Engineer: The target is an extradiol ring-cleavage dioxygenase LigAB LigA subunit domain-containing protein from Chloroflexota, possibly a single domain of it: MSSLQLNAIATRALLDNQFQAAILNGPRRERLNDFDLSEEEIEAVMSIEAPNVDLFIRRLGHLMTTPHLAA

The starting binder is an antibody Fv: VH: DVQLQESGPSLVKPSQTLSLTCSVTGDSVAKRSWSWIRKFPGNRLEYMGYVRYDGDIYYNPSLKSRISITRDTSKNQYYLDLNSVTTEDTATYYCANVRGLYWGQGTLVTVSA VL: DIVLTQSPATLSVTPGNSVSLSCRASQSVKENVHWYQQKSHESPRLLIKAADERVSGIPSRFSGSGSGTDFTLSINSVETEDFGMYFCQQALTHTMTFGGGTKLEIK

Predicted starting complex, target first:
């Protein structure tokens, strides 16, 4: 479940410029509440520091291979 | 502000069970993944295991027959039990979240006859 | 178990100089290596996660690089507060493991 939600975030960040801007430079936590994420998953995504969407997606991908977050 | 504090005995006899408590403040135990890590004399670190936010548990295979990690969300605590200890289990024990951002101070547990 | 080998075991440096600490994994861990600092009588402090991502609040003189099996922690212009132990950790597998550590000491 969480892996599907994290993948959905990545896909939307690539395809939706308003979402991308919010996730990189805006109200990231508010946008993450649109997804079915645990608090642990939200805090993990909030901890990502990335200047652009490509790095954000790469670092989001690391979360999907993290044992304590893998579904 | 998340803070963790280990508590429990500092001296345990061989063959007994080592039992430690991690008290968490500033966040809910139910919402994060939590681990136990120990540091042996000589600065070697060992990851003992963790409990996930959803309740799944993982133990280091080297400890699997002796270790238990549990939590009590009503007390906002999680626990370590290590059965059948020997002097080789003498170490400083840390509680930490799995992401490694929050650590307790550590508690030295000596196993000695 | 995935073995992490840190080298050197001890690294003596004059403050102001730069250093690199090595961590090598017995098999590929992709980018799933984290770096910790531990000073005497303190708990470990996370510096770098996922090979190259500096944790918020960590000074910019710390940087990480590498992927697969070879990883490096670099400290540009070492300060006196930086002396202590440094550990790498792999978190690719459920059986997470630490390296043996590098002691950074004043020359």
């Amino acid at each position: 479940m969480s892996s599907l939600q994290l993948n959905a975030i990545a896909t939307r960040a690539l395809l939706d410029n308003q979402f991308q801007a919010a996730i990189l430079n805006g109200p990231r936590r508010e946008r993450l509440n649109d997804f079915d994420l645990s608090e642990e998953e939200i805090e993990a995504v909030m901890s990502i520091e990335a200047p652009n969407v490509d790095l954000f997606i790469r670092r989001l991908g690391h979360l999907m291979t993290t044992p304590h977050l893998a579904a | 502000d998340v803070q963790l504090q280990e508590s429990g005995p500092s001296l345990v006899k061989p063959s007994q069970t080592l039992s430690l408590t991690c008290s968490v403040t500033g966040d809910s135990v139910a919402k994060r993944s939590w681990s136990w890590i120990r540091k042996f004399p000589g600065n070697r670190l060992e990851y003992m295991g963790y409990v996930r936010y959803d309740g799944d548990i993982y133990y280091n295979p080297s400890l699997k027959s002796r270790i238990s990690i549990t939590r009590d969300t009503s007390k906002n605590q999680y626990y370590l039990d290590l059965n059948s200890v020997t002097t080789e289990d003498t170490a400083t024990y840390y509680c930490a979240n799995v992401r490694g951002l929050y650590w307790g101070q550590g508690t030295l547990v000596t196993v000695s006859a | 178990d995935i073995v992490l080998t840190q080298s050197p075991a001890t690294l003596s440096v004059t403050p102001g100089n730069s250093v690199s600490l090595s961590c090598r994994a017995s098999q590929s861990v992709k980018e799933n290596v984290h770096w910790y600092q531990q000073k005497s009588h303190e708990s470990p402090r996370l510096l770098i996660k996922a090979a190259d991502e500096r944790v918020s609040g960590i000074p910019s003189r710390f940087s990480g690089s590498g992927s697969g099996t070879d990883f490096t922690l670099s400290i540009n212009s070492v300060e006196t507060e930086d002396f202590g132990m440094y550990f790498c950790q792999q978190a690719l597998t459920h059986t997470m493991t630490f390296g043996g550590g590098t002691k950074l000491e004043i020359k």

Where do they meet?

Analyst: The structures are models, and every verdict on binding comes from computation rather than measurement. H: and L: mark the binder's heavy and light chains, and target residues have no prefix. Numbering is sequential along each chain, not an antibody scheme.

The heavy chain faces an acidic stretch at Glu39, Glu40 and Glu41, and surrounds His68 in the target's terminal loop. The light chain covers Ser47, Glu49, Pro67 and a helix bearing Arg58, Arg59 and His62.

Engineer: H:Arg32, in CDR-H1, lies against Glu40. What does H:Arg32 to Leu do?

Analyst: Predicted binding is stronger, and this variant becomes the current lead. Leucine touches both Glu40 and Glu43, while H:Ser33 trades its contact with His68 for a hydrogen bond to Glu40. Glutamate has a hydrocarbon stem beneath its charge, and a compact nonpolar side chain may fit those stems better than arginine does.

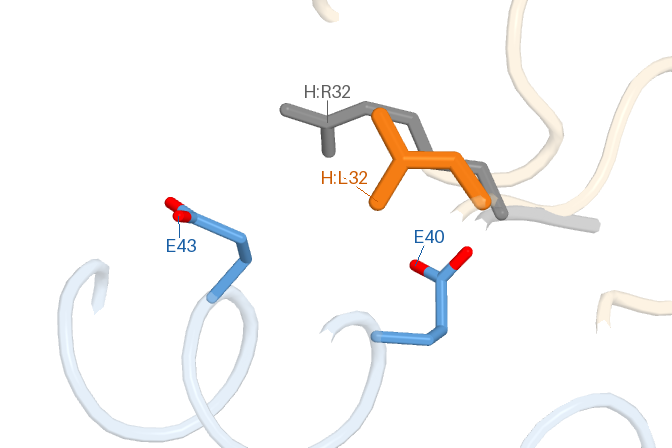
H:Arg32 to Leu beside Glu40 and Glu43, with the old side chain gray, the new one orange and target residues blue. Only one of the repeated predictions is pictured each time, with dashes for its possible hydrogen bonds; a bond that most other predictions lack is treated as absent in the text.

Engineer: What about L:His94 to Tyr, where the CDR-L3 histidine rests on Pro67?

Analyst: That variant is predicted to bind far worse. It has no reliable placement on the target, so its contacts are unknown. The space beside Pro67 may not accept a larger ring.

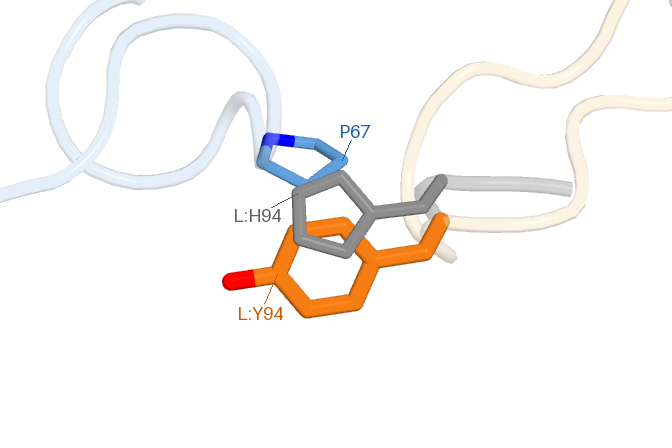
L:His94 to Tyr, shown with Pro67.

Engineer: Take H:Val98 to His together with L:Ser56 to Asn. The valine contacts His68, and the serine only grazes Glu49.

Analyst: The pair brings a large predicted loss, with no dependable bound arrangement. Histidine might crowd His68, but neither substitution is tested alone, so either could be responsible.

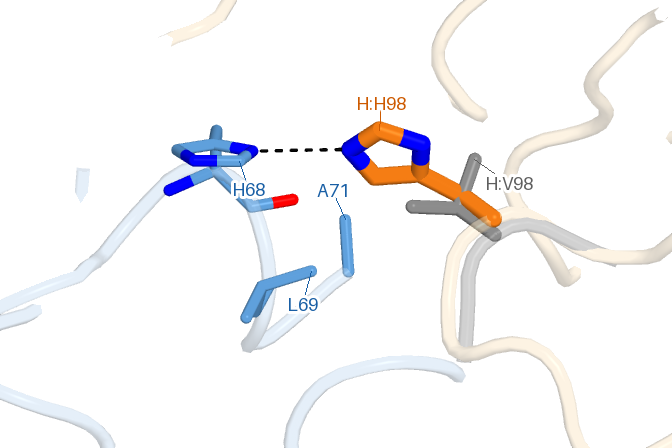
H:Val98 to His, shown with His68, Leu69 and Ala71.

Engineer: L:Met96, in CDR-L3, lightly brushes Pro67 and His68. How does L:Met96 to Thr fare?

Analyst: Predicted binding is greatly reduced, and the binder's position becomes uncertain. Such faint contacts do not explain the result. Perhaps the long methionine supports the surrounding binder loops in a way that short, branched threonine cannot.

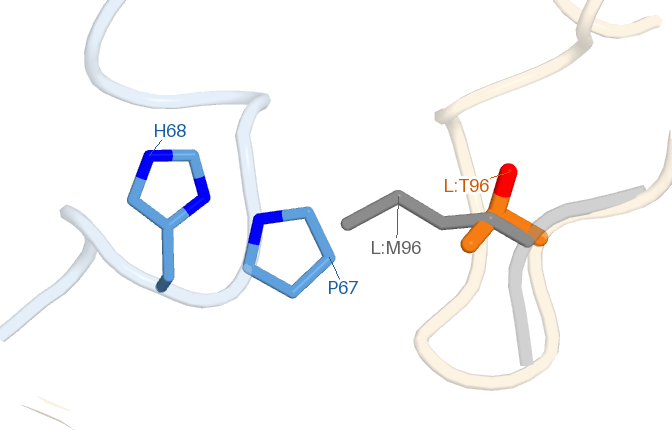
L:Met96 to Thr near Pro67 and His68.

Engineer: And H:Tyr50 to Leu with L:His94 to Trp? The original rings meet His68 and Pro67, respectively.

Analyst: Together they are predicted to weaken binding sharply, leaving no trustworthy model of the complex. Tryptophan may repeat the size problem suspected for tyrosine at L:94, and leucine removes an aromatic neighbor of His68. Their effects cannot be separated here.

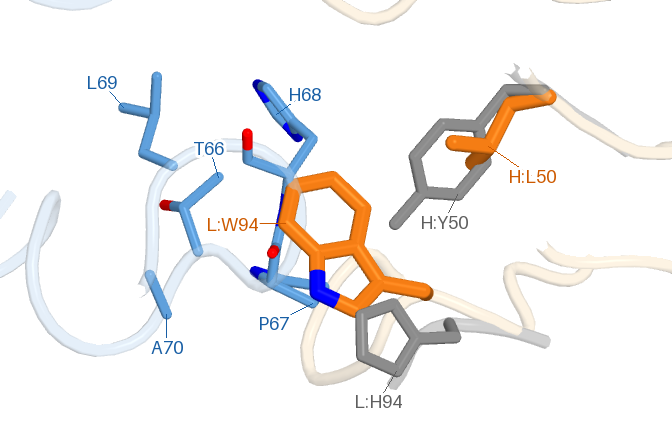
L:His94 to Trp and H:Tyr50 to Leu, laid onto the earlier design's pose, with Thr66 through Ala70.

Engineer: H:Tyr53 lies over Ser38 and Glu40, while the framework residue L:Lys49 hydrogen-bonds to the backbone and side chain of Ser47. What follows from H:Tyr53 to Lys plus L:Lys49 to Arg?

Analyst: Predicted binding is much weaker, and the new contacts cannot be assigned. Lysine might seem suited to an acidic patch, but it lacks tyrosine's flat face. Arginine keeps the charge at L:49 but changes the hydrogen-bond geometry. Either could account for the loss.

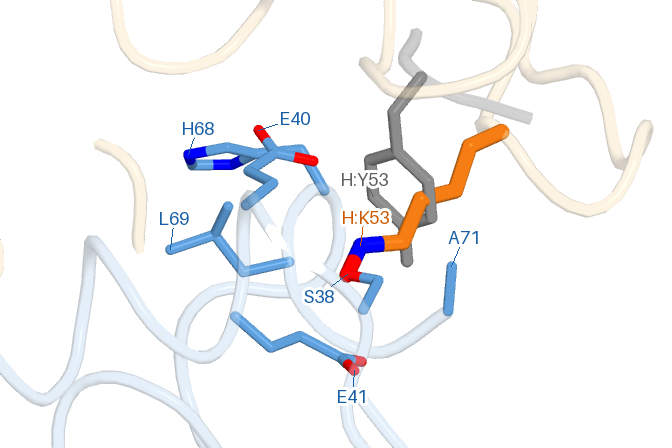
H:Tyr53 to Lys among target residues including Ser38, Glu40 and Glu41.

Engineer: In the current lead, H:Arg99 of CDR-H3 hydrogen-bonds to Ser47 and the Glu43 backbone, and touches Ala44 and His68. What about H:Arg99 to Tyr?

Analyst: It is predicted to bind worse, and how it would sit is unclear. A rigid ring with one hydroxyl probably cannot reproduce the reach and hydrogen bonding of arginine along this helix.

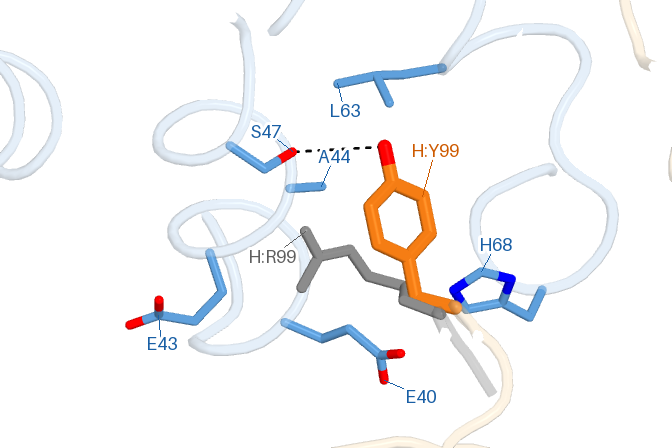
H:Arg99 to Tyr, with target residues including Glu43, Ala44, Ser47 and His68.

Engineer: L:Asn32, in CDR-L1, hydrogen-bonds to Thr65. What happens with L:Asn32 to Glu?

Analyst: Predicted binding is reduced. Glutamate loses that bond and only skims His62, Thr65 and Thr66. It likely brings a charge into the interface without a partner to compensate for displaced water.

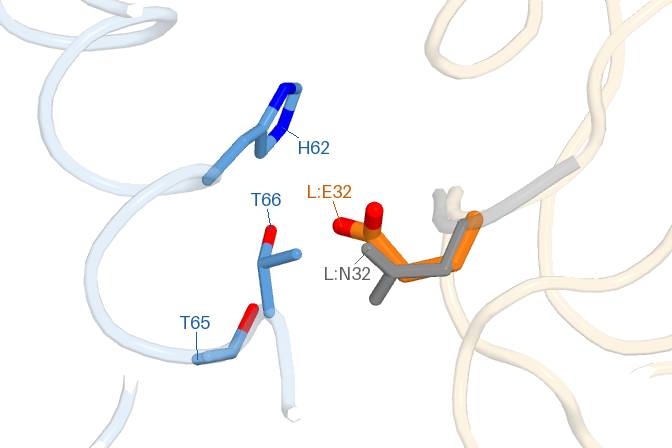
L:Asn32 to Glu beside His62, Thr65 and Thr66.

Engineer: L:Glu53, in CDR-L2, lies against Arg59, forms a salt bridge with it and hydrogen-bonds to the Glu49 backbone. How does L:Glu53 to Thr compare?

Analyst: It gives a large predicted loss, with no convincing docked structure. Threonine is short and neutral, so losing the charge pairing with Arg59 is a plausible cause.

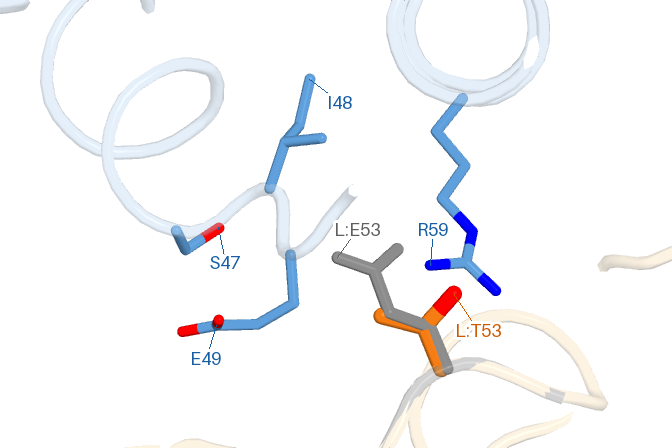
L:Glu53 to Thr, laid onto the earlier design's pose, with Ser47, Ile48, Glu49 and Arg59.

Engineer: Back in CDR-H2, H:Tyr50 sits against His68. What does H:Tyr50 to Asn do alone?

Analyst: Predicted binding is far weaker, and the complex cannot be modelled with confidence. This time the position is isolated. Along with the earlier leucine variant, it suggests that His68 needs a broad aromatic surface here.

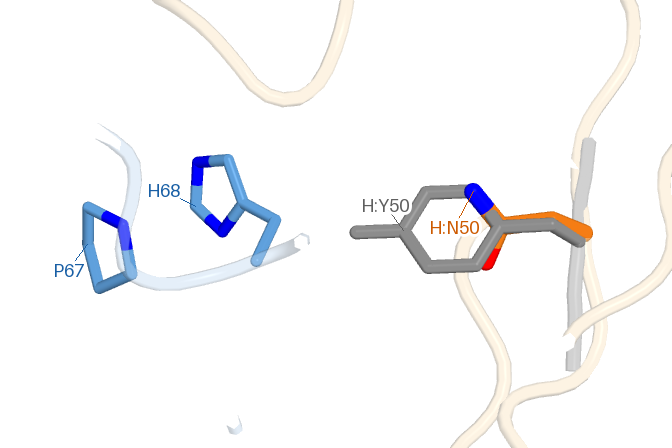
H:Tyr50 to Asn near Pro67 and His68.

Engineer: Consider L:Asn32 to Arg with L:Thr93 to Asn. L:Asn32 has its bond to Thr65, and L:Thr93 just reaches Pro67.

Analyst: This variant is predicted to bind worse. Arginine lies along Thr65 and hydrogen-bonds to its backbone and side chain, while L:Asn93 stays at the edge of Pro67. Hydrogen bonds also appear from L:Glu31 to Thr65 and from L:Ser56 to Glu49. These contacts do not explain the loss, though confining a long, charged side chain may carry a cost.

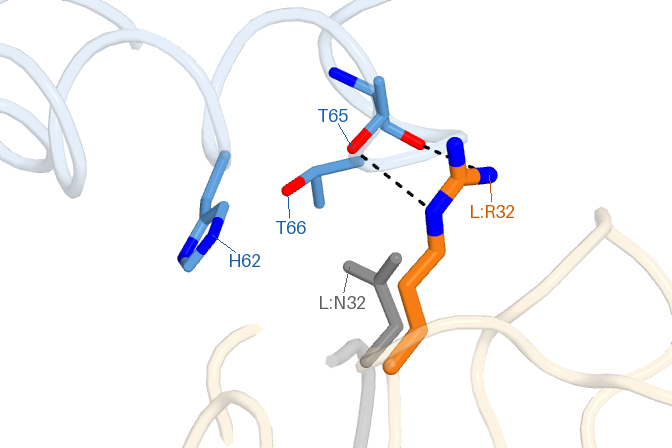
L:Asn32 to Arg beside His62, Thr65 and Thr66.

Engineer: H:Ser33 hydrogen-bonds to Glu40 through both its backbone and its side chain. What about H:Ser33 to Asp?

Analyst: That is predicted to weaken binding greatly, and no clear binding mode emerges. Aspartate would replace a hydrogen-bond donor with a negative charge next to Glu40, so repulsion is the likely reason.

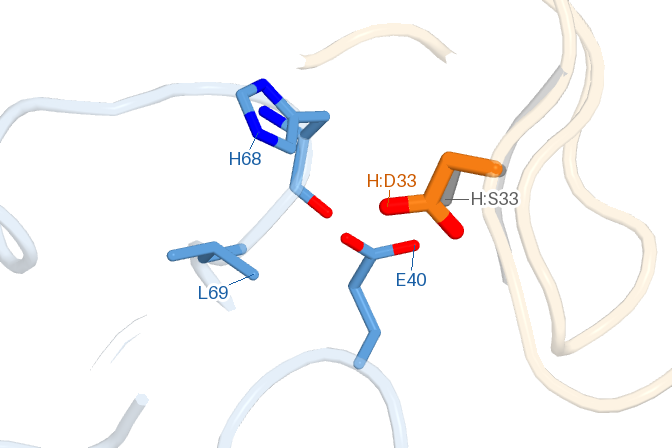
H:Ser33 to Asp, laid onto the earlier design's pose, with Glu40, His68 and Leu69.

Engineer: How does L:Asn32 to Leu fare, at the position bonded to Thr65?

Analyst: Predicted binding is improved, and the substitution joins H:Leu32 in the current lead. L:Leu32 nestles against His62 and Thr65. Next door, L:Glu31 gains a salt bridge to Arg58 and a hydrogen bond to His62, while H:Arg99 loses touch with His68. This spot seems to reward a medium-sized nonpolar surface more than a hydrogen bond to Thr65.

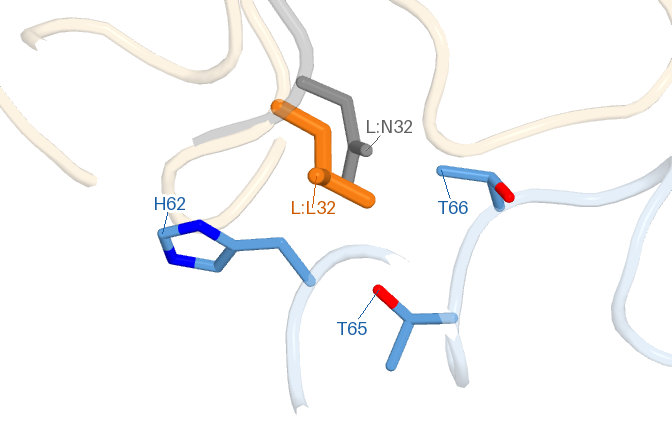
L:Asn32 to Leu beside His62, Thr65 and Thr66.

Engineer: L:Lys49 still hydrogen-bonds to the backbone and side chain of Ser47. What does L:Lys49 to Asp do?

Analyst: The predicted loss is large, and the binder cannot be placed reliably. Aspartate is shorter, oppositely charged and unable to donate those bonds. Since the variant containing arginine also loses, lysine's particular reach and shape may matter as well as its charge.

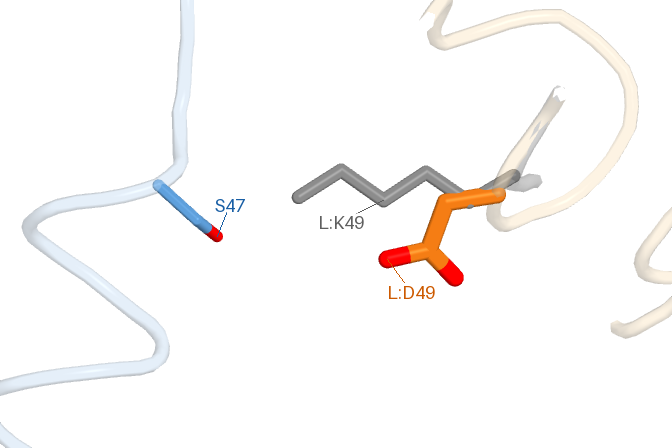
L:Lys49 to Asp, shown with Ser47.

Engineer: What about H:Val98 to Pro with L:Ala91 to Asp? The valine meets His68, and the CDR-L3 alanine makes only glancing contact with Thr66 and Pro67.

Analyst: The pair gives a predicted gain, and both enter the current lead. Proline keeps the His68 contact. L:Asp91 hydrogen-bonds to Thr66 through its backbone and side chain, and both touches and hydrogen-bonds to His68. Elsewhere, H:Leu32 reaches Glu39, L:Leu32 reaches Thr66, and H:Arg52 bonds to the Pro67 backbone. The side-chain bond from H:Ser33 to Glu40 and the salt bridge from L:Glu31 to Arg58 disappear.

Aspartate may anchor the target's loop while proline stiffens CDR-H3, but neither can be credited alone.

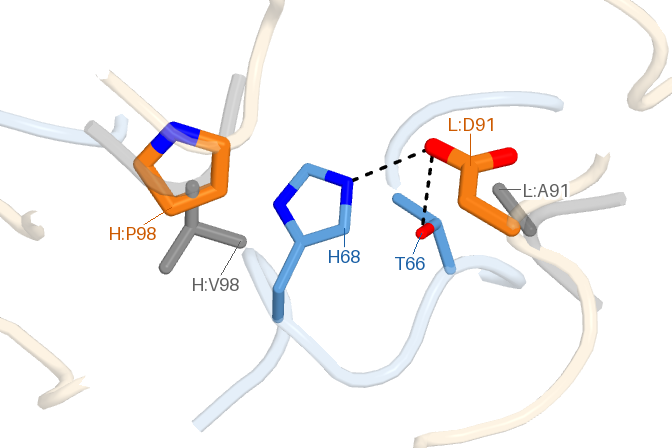
L:Ala91 to Asp and H:Val98 to Pro, with Thr66 and His68.

Engineer: H:Asp27 sits near the like charges of Glu39 and Glu43, and L:Leu32 contacts His62, Thr65 and Thr66. What comes of H:Asp27 to Gln with L:Leu32 to Tyr?

Analyst: Predicted binding is weaker, so the current lead stands. Glutamine hydrogen-bonds to Glu43, and tyrosine touches His62 and bonds to Thr65. Glu43 also gains a contact with H:Leu32 and a salt bridge with H:Arg99, and H:Ser33 regains its bond to Glu40. However, L:Ala50 leaves His62, and L:Asp91 loses its bonds to Thr66. The bulky tyrosine may disturb the light chain's fit enough to outweigh any relief of repulsion, though the substitutions are not separated.

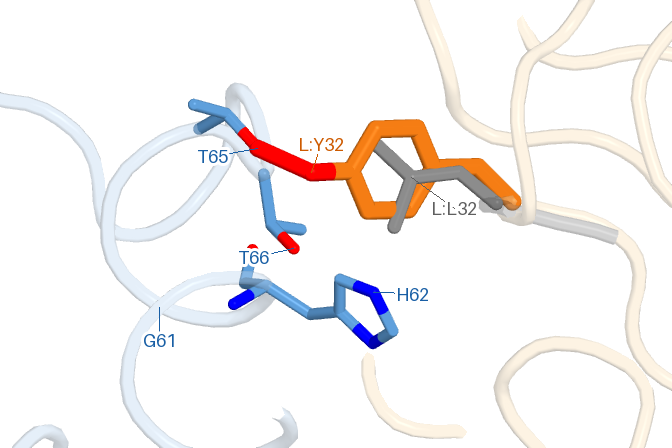
L:Leu32 to Tyr, with Gly61, His62, Thr65 and Thr66.

Engineer: Which design is best overall?

Analyst: The one carrying H:Arg32 to Leu, H:Val98 to Pro, L:Asn32 to Leu and L:Ala91 to Asp. It is predicted to bind far better than the start, with a confidently modelled interface. Its sequence is: VH: DVQLQESGPSLVKPSQTLSLTCSVTGDSVAKLSWSWIRKFPGNRLEYMGYVRYDGDIYYNPSLKSRISITRDTSKNQYYLDLNSVTTEDTATYYCANPRGLYWGQGTLVTVSA VL: DIVLTQSPATLSVTPGNSVSLSCRASQSVKELVHWYQQKSHESPRLLIKAADERVSGIPSRFSGSGSGTDFTLSINSVETEDFGMYFCQQDLTHTMTFGGGTKLEIK

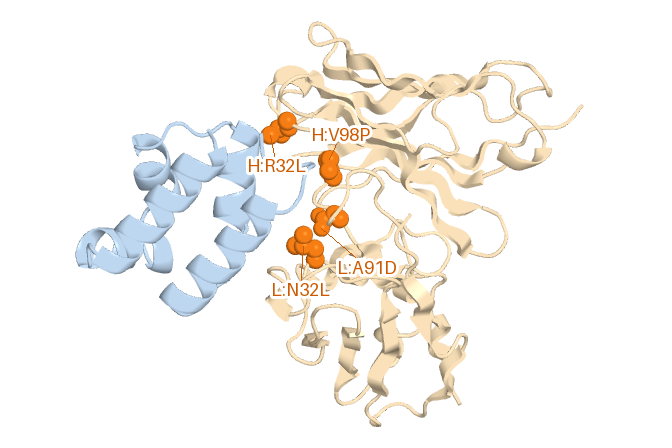
The whole final complex, with the target pale blue, the binder pale orange and side chains that differ from the start as orange spheres.

Engineer: So what does this target want from a binder?

Analyst: The predictions favor leucine at H:32, against the acidic helix, and at L:32, against His62, Thr65 and Thr66. Around the loop from Thr66 to His68, they favor aromatic H:Tyr50, the small ring of L:His94, the long L:Met96, and L:Asp91 paired with H:Pro98. They also favor charged residues with specific partners: L:Lys49 at Ser47, L:Glu53 at Arg59, and H:Arg99 along the helix from Glu40 to Ala44.

They disfavor an acid at H:33 or L:49, larger rings at L:94, and glutamate at L:32. Arginine or tyrosine at L:32, histidine at H:98 and lysine at H:53 also look unfavorable, though each appears only in a paired variant. Across this site, close fit appears to count for more in predicted binding than simply adding hydrogen bonds or opposite charges.